The target is YhbI, an uncharacterized HTH-type transcriptional regulator from Bacillus subtilis.

Target sequence: MTESERALLTFEQLFDTSRAIYKKQKKILEIVLEPFDITVLQYLLMFKIHQSGSTPLSKLAMSLDLKPASVTRMTDILYKRQLMNRYDSPDDRRIVMIQLTEEGEELIEKAAVQYAKMGAGLYQKLDTSQLQYLRKLAGSLTKLAEGCSEKSGN

Starting minibinder sequence: SEEEKAFNKFFLDLRIDAENRGKIFSEFIISLVAQALGLKSEEEIIKFFKLVIPAFGKKYGLPTEFTPENFEKFMKILLKRYMKGIN

Folding the sequences together gives this model.
Amino acid sequence: MTESERALLTFEQLFDTSRAIYKKQKKILEIVLEPFDITVLQYLLMFKIHQSGSTPLSKLAMSLDLKPASVTRMTDILYKRQLMNRYDSPDDRRIVMIQLTEEGEELIEKAAVQYAKMGAGLYQKLDTSQLQYLRKLAGSLTKLAEGCSEKSGN
Amino acid sequence: SEEEKAFNKFFLDLRIDAENRGKIFSEFIISLVAQALGLKSEEEIIKFFKLVIPAFGKKYGLPTEFTPENFEKFMKILLKRYMKGIN
Repeated sequence: MTESERALLTFEQLFDTSRAIYKKQKKILEIVLEPFDITVLQYLLMFKIHQSGSTPLSKLAMSLDLKPASVTRMTDILYKRQLMNRYDSPDDRRIVMIQLTEEGEELIEKAAVQYAKMGAGLYQKLDTSQLQYLRKLAGSLTKLAEGCSEKSGN
Repeated sequence: SEEEKAFNKFFLDLRIDAENRGKIFSEFIISLVAQALGLKSEEEIIKFFKLVIPAFGKKYGLPTEFTPENFEKFMKILLKRYMKGIN
């Protein structure tokens, strides 16, 4: 096995472990959302609006890397459930704006609390190697945030 | 814990910020490697990826030369793999 092949094996192990943890995080979110009767994708859409405020439908599609038709269908479903409203932009009536209702904001806040609580339980179930990896990952994310504020292209 | 918060934030940001997704992911991968292997300098990080990319290209039928263009392509392929089947 060459030095390059060994390096690739090492890299692929790190990549696969990280991806496995990321996949578990998605599963946790699915479990959290079950009582609220919304999908992960619907949650991500609502969370984006919660974070940004009232947002153009086209910008939601771009931000989530979804086809506009998919976002339109999801907003229709959430509108019928009284979790979202839509209106024409005052500045350009061709632009459809999406916002959360009070019920939609409450759902997101409750779901985020449960997601944080459930995530703590997941880490207690991780084996030693996964916990070590997660601690290294968290440290890496902190250092990246600090580096990004000062310089690009690292 | 801070580890839980950091990973939850990464999970959400990667999915809701398509404009910056490539940058978020590339910085994550570089930092992951540096932290996991105890690499302290840009030179050490570059040296590691100079070993990885030729073997990766050989294994998957992709460019093997270490260039900025091939590094970007490598990261795009990794991001696609990372996100596949997780939606």

All structures and binding effects here are computed rather than measured, and may be mistaken.

## Binder positions 3, 7 and 31

What do p.Glu3Leu, p.Phe7His and p.Ser31Lys do to the starting design?

The modelled interface improves slightly, and this mutant becomes the parent, the design that receives further mutations. In helix 1, Leu3 leaves target Arg135 and Ala138 for the hydrophobic Tyr123, Leu134 and Leu137. His7 keeps phenylalanine's contact with target Ile21 and adds a hydrogen bond to Ser18. These gains may outweigh the bond to target Ser140 lost at position 31 in helix 2.

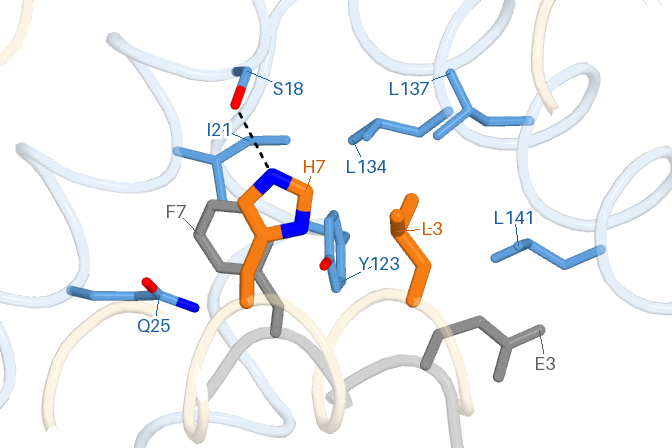
Mutations p.Phe7His and p.Glu3Leu, with old side chains gray, new ones orange, and target residues including Ser18, Ile21 and Tyr123 blue. Here and below, any dashes link polar atoms that lie close in one sampled model; only those that persist from model to model count as bonds in the text.

## Binder positions 8 and 16

How does the parent respond to p.Asn8Gln and p.Ile16Ser?

The pair is expected to enhance affinity and is carried forward. Asn8 hydrogen-bonds to target Gln25, whereas the longer Gln8 reaches the backbone of target Tyr115. Ser16 only grazes target Leu44, Phe47 and Lys48, where isoleucine packs, but nearby binder Glu19 gains a salt bridge to target Lys59. Either mutation could be responsible.

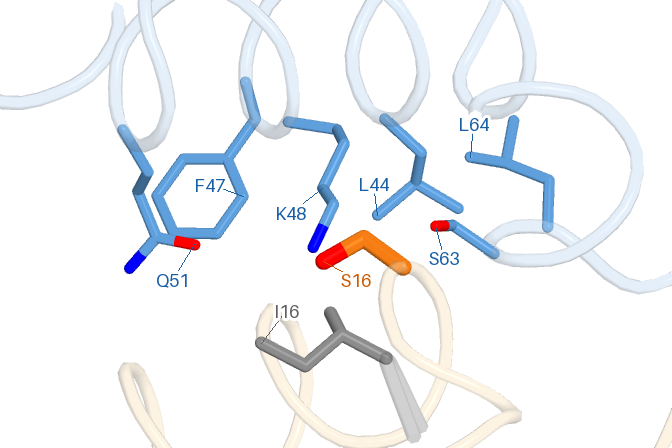
Mutation p.Ile16Ser beside target Leu44, Phe47 and Lys48.

## Binder positions 21 and 78

What comes of introducing tyrosines with p.Arg21Tyr and p.Leu78Tyr?

Predicted affinity is about the same, so the parent stays. In helix 4, Tyr78 retains leucine's packing against target Phe11 and Phe15 and adds a hydrogen bond to Glu12. In helix 2, neutral Tyr21 gives up the salt bridge to target Asp65. Gain and loss may cancel.

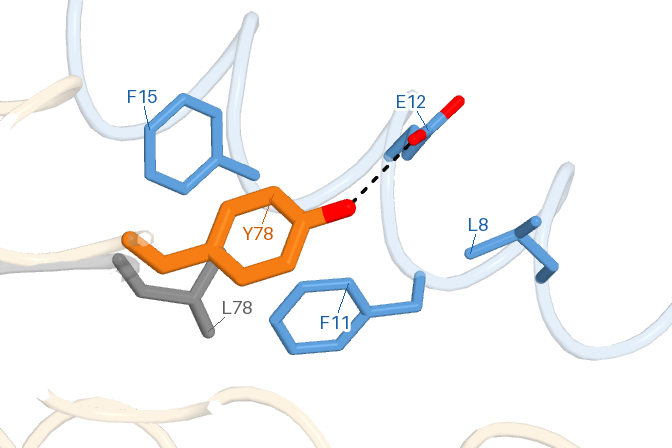
Mutation p.Leu78Tyr with target Phe11, Glu12 and Phe15.

## Binder positions 4 and 12

How do p.Glu4Gln and p.Leu12Trp fare in helix 1?

The modelled interface deteriorates, and the mutant is dropped. Gln4 keeps target Tyr123 but loses Ala120. Trp12 adds target Leu29 and Leu44 to leucine's partners, Tyr43, Phe47 and Tyr115. However, binder Gln8 loses its hold on target Tyr115, suggesting that the bulky indole displaces a neighbor one helical turn away.

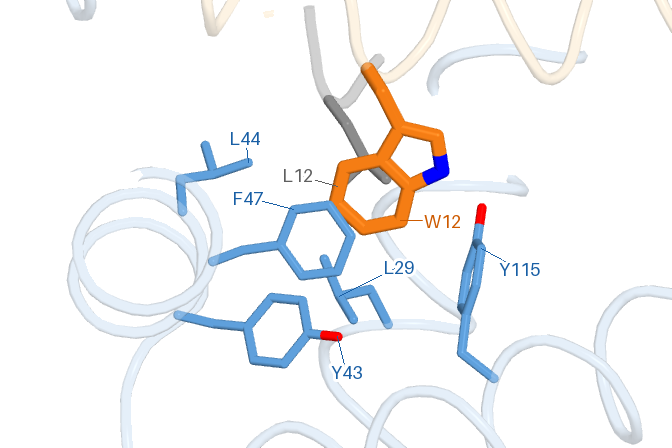
Mutation p.Leu12Trp among target Leu29, Tyr43, Phe47 and Tyr115.

## Binder positions 8 and 81

What if the reversion p.Gln8Asn accompanies p.Arg81Trp?

This is expected to reduce affinity slightly, and neither is kept. Asn8 bonds to target Gln25 and Tyr123 instead of Tyr115, while binder Leu12 loses target Tyr43 and Tyr115. Trp81 preserves arginine's contacts with target Phe15 and Arg19, so the shorter amide at position 8 seems the likelier cause.

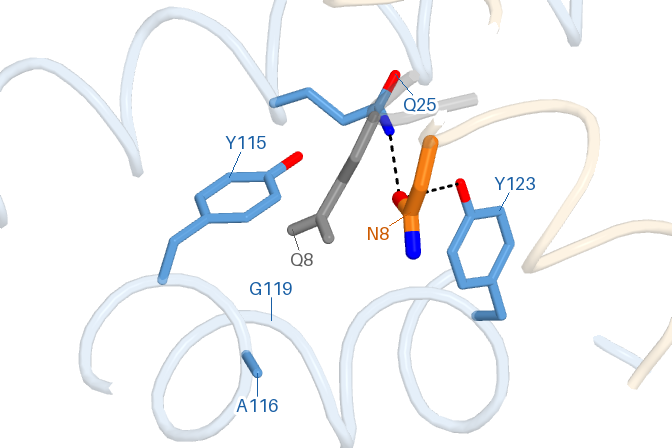
Mutation p.Gln8Asn near target Gln25, Tyr115 and Tyr123.

## Binder positions 4 and 7

Does making helix 1 more hydrophobic with p.Glu4Leu and p.His7Phe matter?

The modelled interface holds about level, and the parent is retained. Leu4 still rests on target Tyr123, though no longer on Ala120. Phe7 lies against target Ser18 and Ile21 without histidine's hydrogen bonding, so ring packing may supply much of what this site needs.

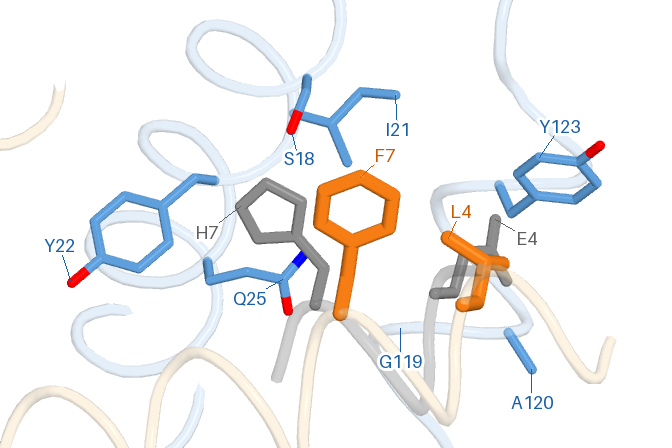
Mutations p.His7Phe and p.Glu4Leu with target Ser18, Ile21, Ala120 and Tyr123.

## Binder positions 7 and 82

What follows from p.His7Tyr and p.Tyr82Glu?

Little change in affinity is expected, and the parent stands. Tyr7, like histidine, hydrogen-bonds to target Ser18 and touches Ile21. In helix 4, Glu82 keeps target Arg19 and Tyr22 but loses Phe15 and the bonds to Ser18 and Arg19. The contacts do not explain why this loss is tolerated.

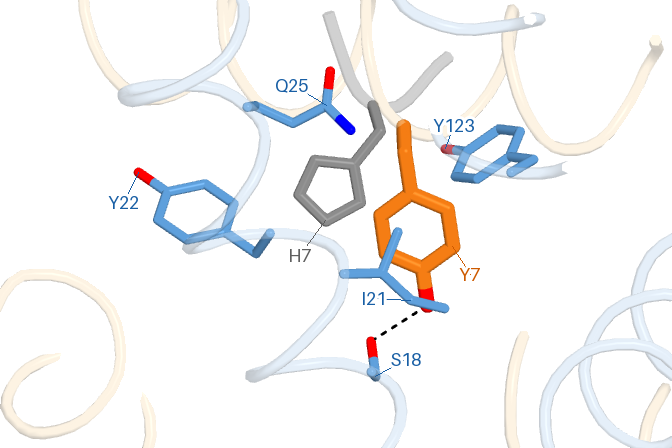
Mutation p.His7Tyr beside target Ser18, Ile21 and Tyr22.

## Binder positions 11 and 82

What is the effect of trimming side chains with p.Phe11Leu and p.Tyr82Phe?

Predicted affinity hardly moves, and neither is adopted. Leu11 meets the same target residues as phenylalanine: Tyr22, Gln25 and Lys26. Phe82 loses the hydrogen bonds to target Ser18 and Arg19, but its ring still lies against Phe15, Arg19 and Tyr22, which may be enough.

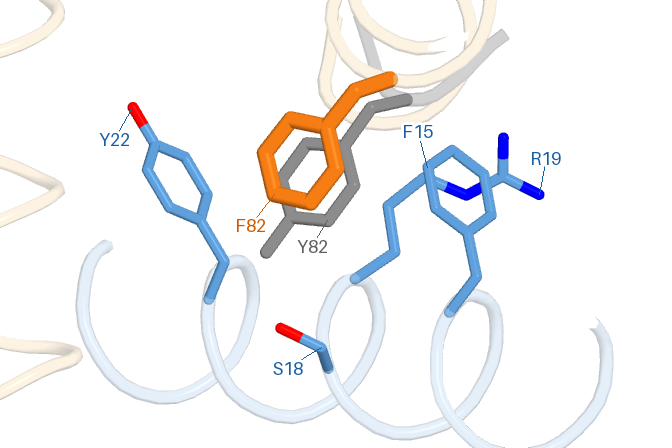
Mutation p.Tyr82Phe with target Phe15, Ser18, Arg19 and Tyr22.

## Binder positions 3, 4 and 11

How does helix 1 take p.Leu3Glu, p.Glu4Leu and p.Phe11Leu?

The trio is expected to reduce affinity and is discarded. Charged Glu3 loses leucine's packing against target Tyr123 and merely brushes Leu141. Leu4 loses target Ala120, and Leu11 loses target Lys26. Both new leucines appear in earlier neutral mutants, which casts suspicion on Glu3 without isolating it.

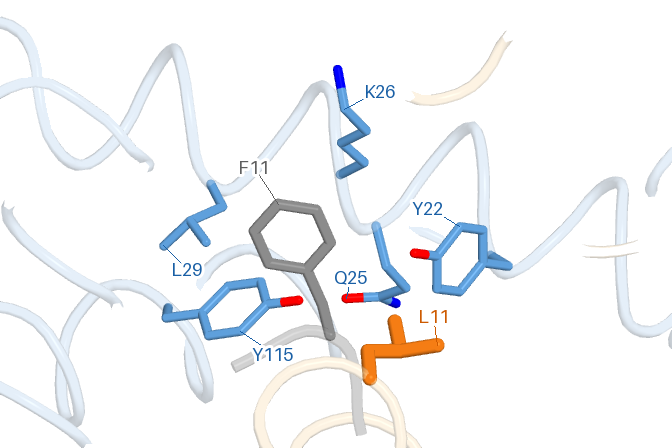
Mutation p.Phe11Leu near target Tyr22, Gln25 and Lys26.

## Binder positions 4 and 47

What happens when p.Glu4Gln is paired with p.Lys47Glu?

The modelled interface improves slightly, making this mutant the parent. Gln4 keeps target Ala120 and Tyr123 and adds a hydrogen bond to Asp127, an acid that glutamate would tend to repel. In helix 3, Glu47 gives up lysine's contacts with target Ala145 and Ser149. The new bond is a plausible cause, though the two mutations cannot be separated.

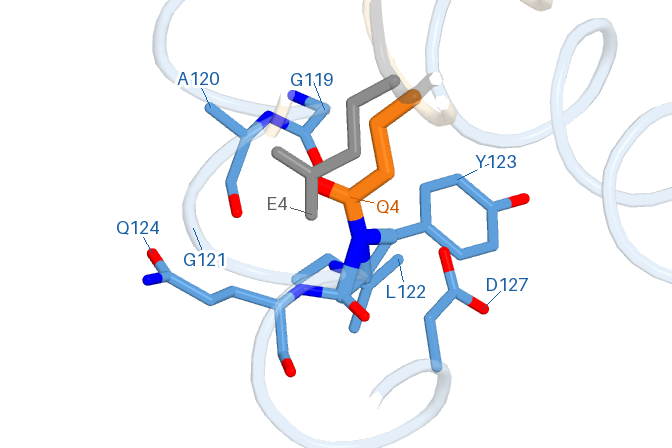
Mutation p.Glu4Gln beside target Ala120, Tyr123 and Asp127.

## Binder positions 7, 15 and 82

Where does removing polar groups with p.His7Phe, p.Arg15Met and p.Tyr82Phe lead?

The modelled interface deteriorates, so the parent remains. Phe7 and Phe82 both keep their packing, but neither side chain can hydrogen-bond to target Ser18. Met15 touches target Leu44 as arginine does, without the charge. Leaving that serine without either partner may be costly, as may losing the arginine.

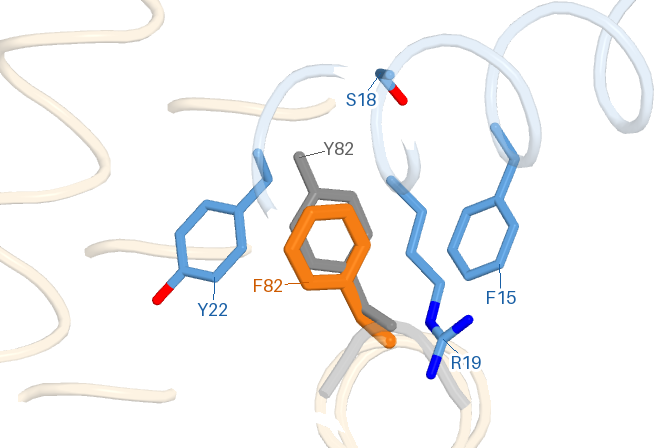
Mutation p.Tyr82Phe among target Phe15, Ser18, Arg19 and Tyr22.

## Binder positions 15 and 82

What about p.Arg15Gln with p.Tyr82Phe?

Expected affinity is essentially unchanged, and so is the parent. Gln15 maintains the contact with target Leu44 and gains a hydrogen bond to Tyr22, suggesting that position 15 can do without a charge. Phe82 again loses its bonding to target Ser18, but binder His7 remains available as a partner.

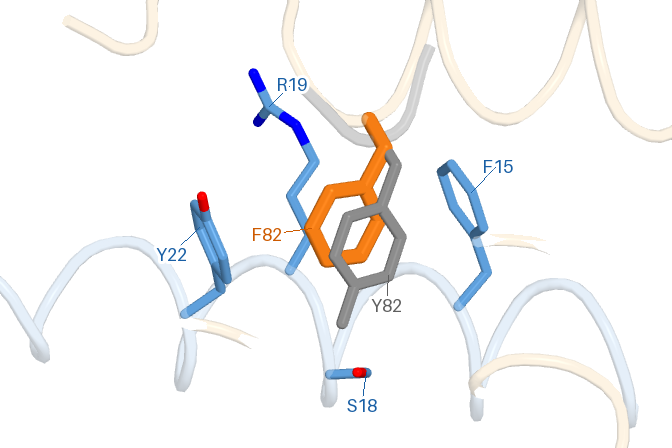
Mutation p.Tyr82Phe near target Ser18 and Tyr22.

## Binder positions 54 and 82

Do p.Pro54Lys and p.Tyr82Phe shift the balance?

The modelled interface is about as good as before, and neither is retained. In helix 3, Lys54 settles against target Ser4, which proline only skims, while binder Leu51 loses its backbone bond to that residue. Phe82 preserves the ring's packing, again suggesting that the hydroxyl is dispensable when binder His7 is present.

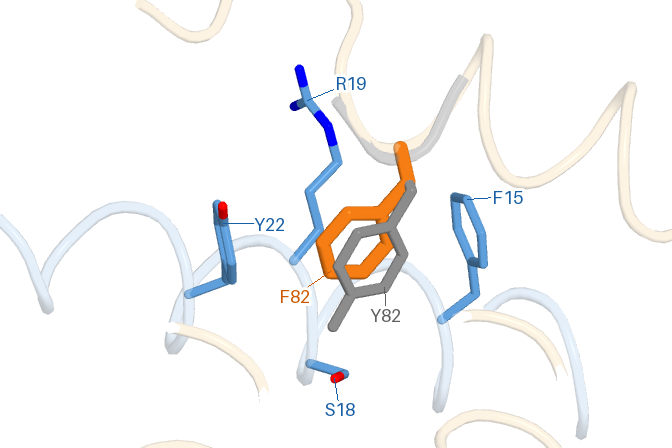
Mutation p.Tyr82Phe beside target Phe15, Ser18 and Arg19.

## Binder positions 13 and 51

What do p.Asp13Glu and p.Leu51Lys bring?

They leave predicted affinity roughly level and are set aside. Asp13 is barely within reach of target Phe47 and Gln51, and Glu13 finds no lasting partner. Lys51 forms a salt bridge with target Glu3 but loses leucine's packing against Ser4. Competition from water may limit the value of such a charge pair.

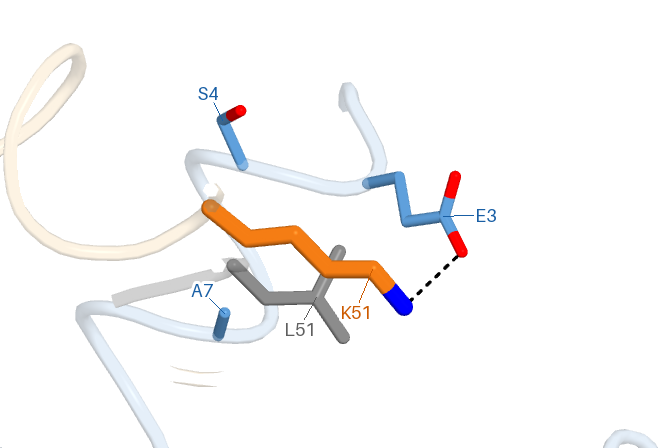
Mutation p.Leu51Lys with target Glu3, Ser4 and Ala7.

## Binder positions 4 and 15

How does a mutant carrying p.Gln4Asn and p.Arg15Trp compare?

Its modelled interface deteriorates, and it goes no further. The shorter Asn4 loses target Asp127 and bonds instead to Gln25 and the Gly119 backbone. Trp15 spreads from target Leu44 onto Lys26 and Val40, while the salt bridges from binder Glu19 and Arg21 disappear. Either mutation might shift how helix 1 sits.

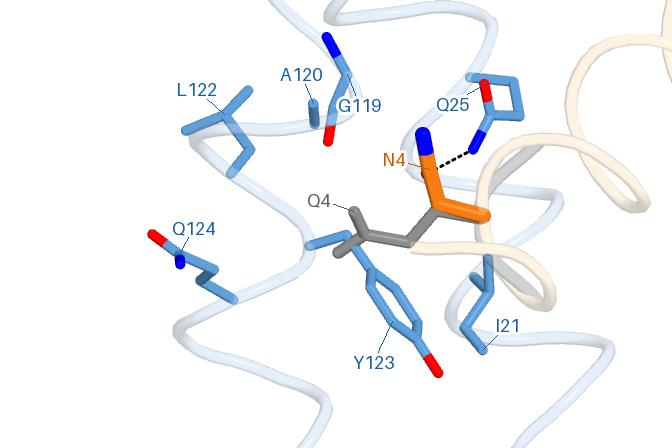
Mutation p.Gln4Asn near target Gln25, Gly119 and Tyr123.

## Binder positions 8, 18 and 82

What results from p.Gln8Tyr, p.Ala18Tyr and p.Tyr82Phe?

Together they are expected to reduce affinity, so the parent is kept. Tyr8 trades the bond to the target's Tyr115 backbone for one to Tyr43. In the loop, Tyr18 adds packing against target Asp65, which loses its salt bridge to binder Arg21. Phe82 lacks the bonds to target Ser18 but is tolerated in several other mutants, so the bulky tyrosines are likelier causes.

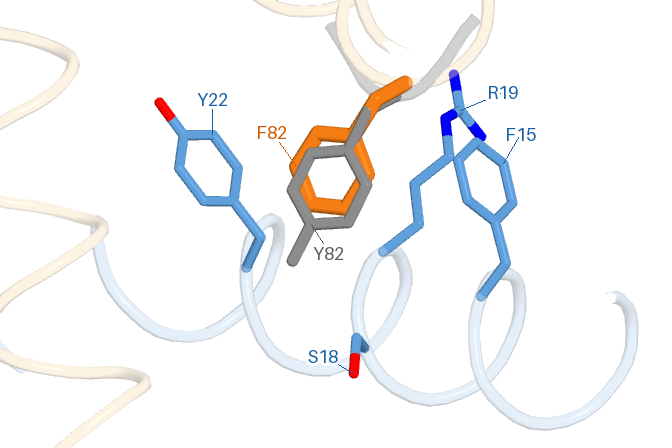
Mutation p.Tyr82Phe alongside target Phe15, Arg19 and Tyr22.

## Binder positions 7, 15 and 82 again

How do p.His7Phe, p.Arg15Leu and p.Tyr82Phe act together?

The modelled interface deteriorates, and the mutant is passed over. Leu15 retains target Leu44, but the salt bridges to target Lys59 and Asp65 are lost. As in the Met15 mutant, Phe7 and Phe82 touch target Ser18 without bonding to it. Both mutants also make position 15 hydrophobic, so the two explanations remain entangled.

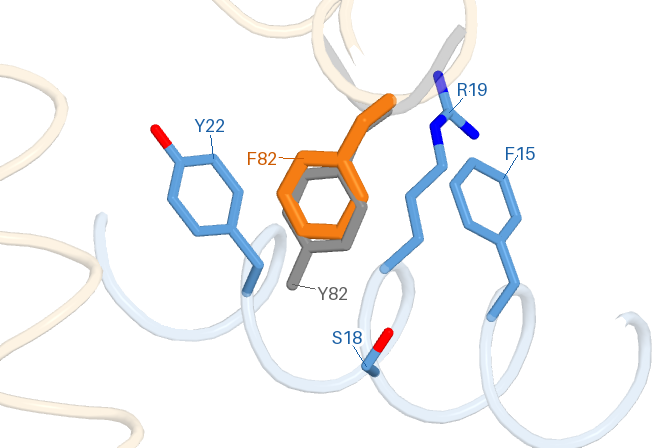
Mutation p.Tyr82Phe next to target Phe15, Ser18 and Tyr22.

## What the predictions favor

The best design carries p.Glu3Leu, p.Glu4Gln, p.Phe7His, p.Asn8Gln, p.Ile16Ser, p.Ser31Lys and p.Lys47Glu. Its modelled interface improves greatly on the starting one and is predicted with confidence.

Final sequence: SELQKAHQKFFLDLRSDAENRGKIFSEFIIKLVAQALGLKSEEEIIEFFKLVIPAFGKKYGLPTEFTPENFEKFMKILLKRYMKGIN

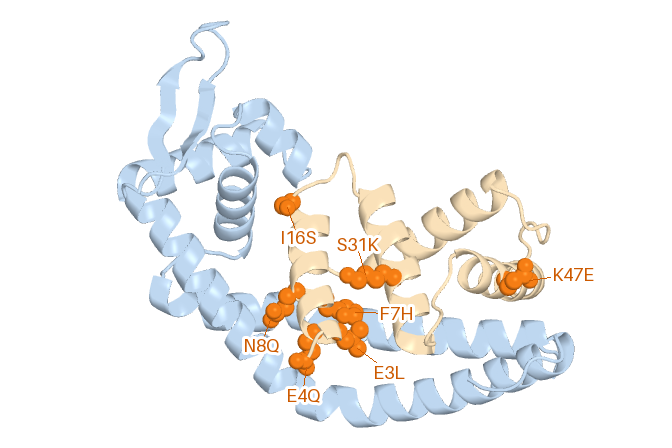
The whole final complex, with the target pale blue, the binder pale orange and side chains that differ from the start as orange spheres.

The models rest on hydrophobic packing present from the start. Binder Ile29, Val33, Phe48, Phe49, Val52, Phe74 and Leu78 surround target Phe11, while binder Phe10, Phe11 and Leu14 meet target Tyr22. Most of these positions are untested, so their importance is inferred from contacts.

Along helix 1, the predictions favor a hydrophobic Leu3, a Gln4 that reaches target Asp127, a ring at position 7 against target Ile21, a Gln8 that reaches the target's Tyr115 backbone, and a medium-sized Leu12. They also favor a long polar side chain at binder position 15 and a hydrogen-bonding partner for target Ser18 at binder position 7 or 82.

They weigh against combinations that put glutamate at binder position 3, shorten either glutamine, add bulky aromatics at 8, 12, 15 or 18, or join phenylalanines at 7 and 82 with a hydrophobic residue at 15. Because every mutant carries several mutations, each single-position preference remains an inference.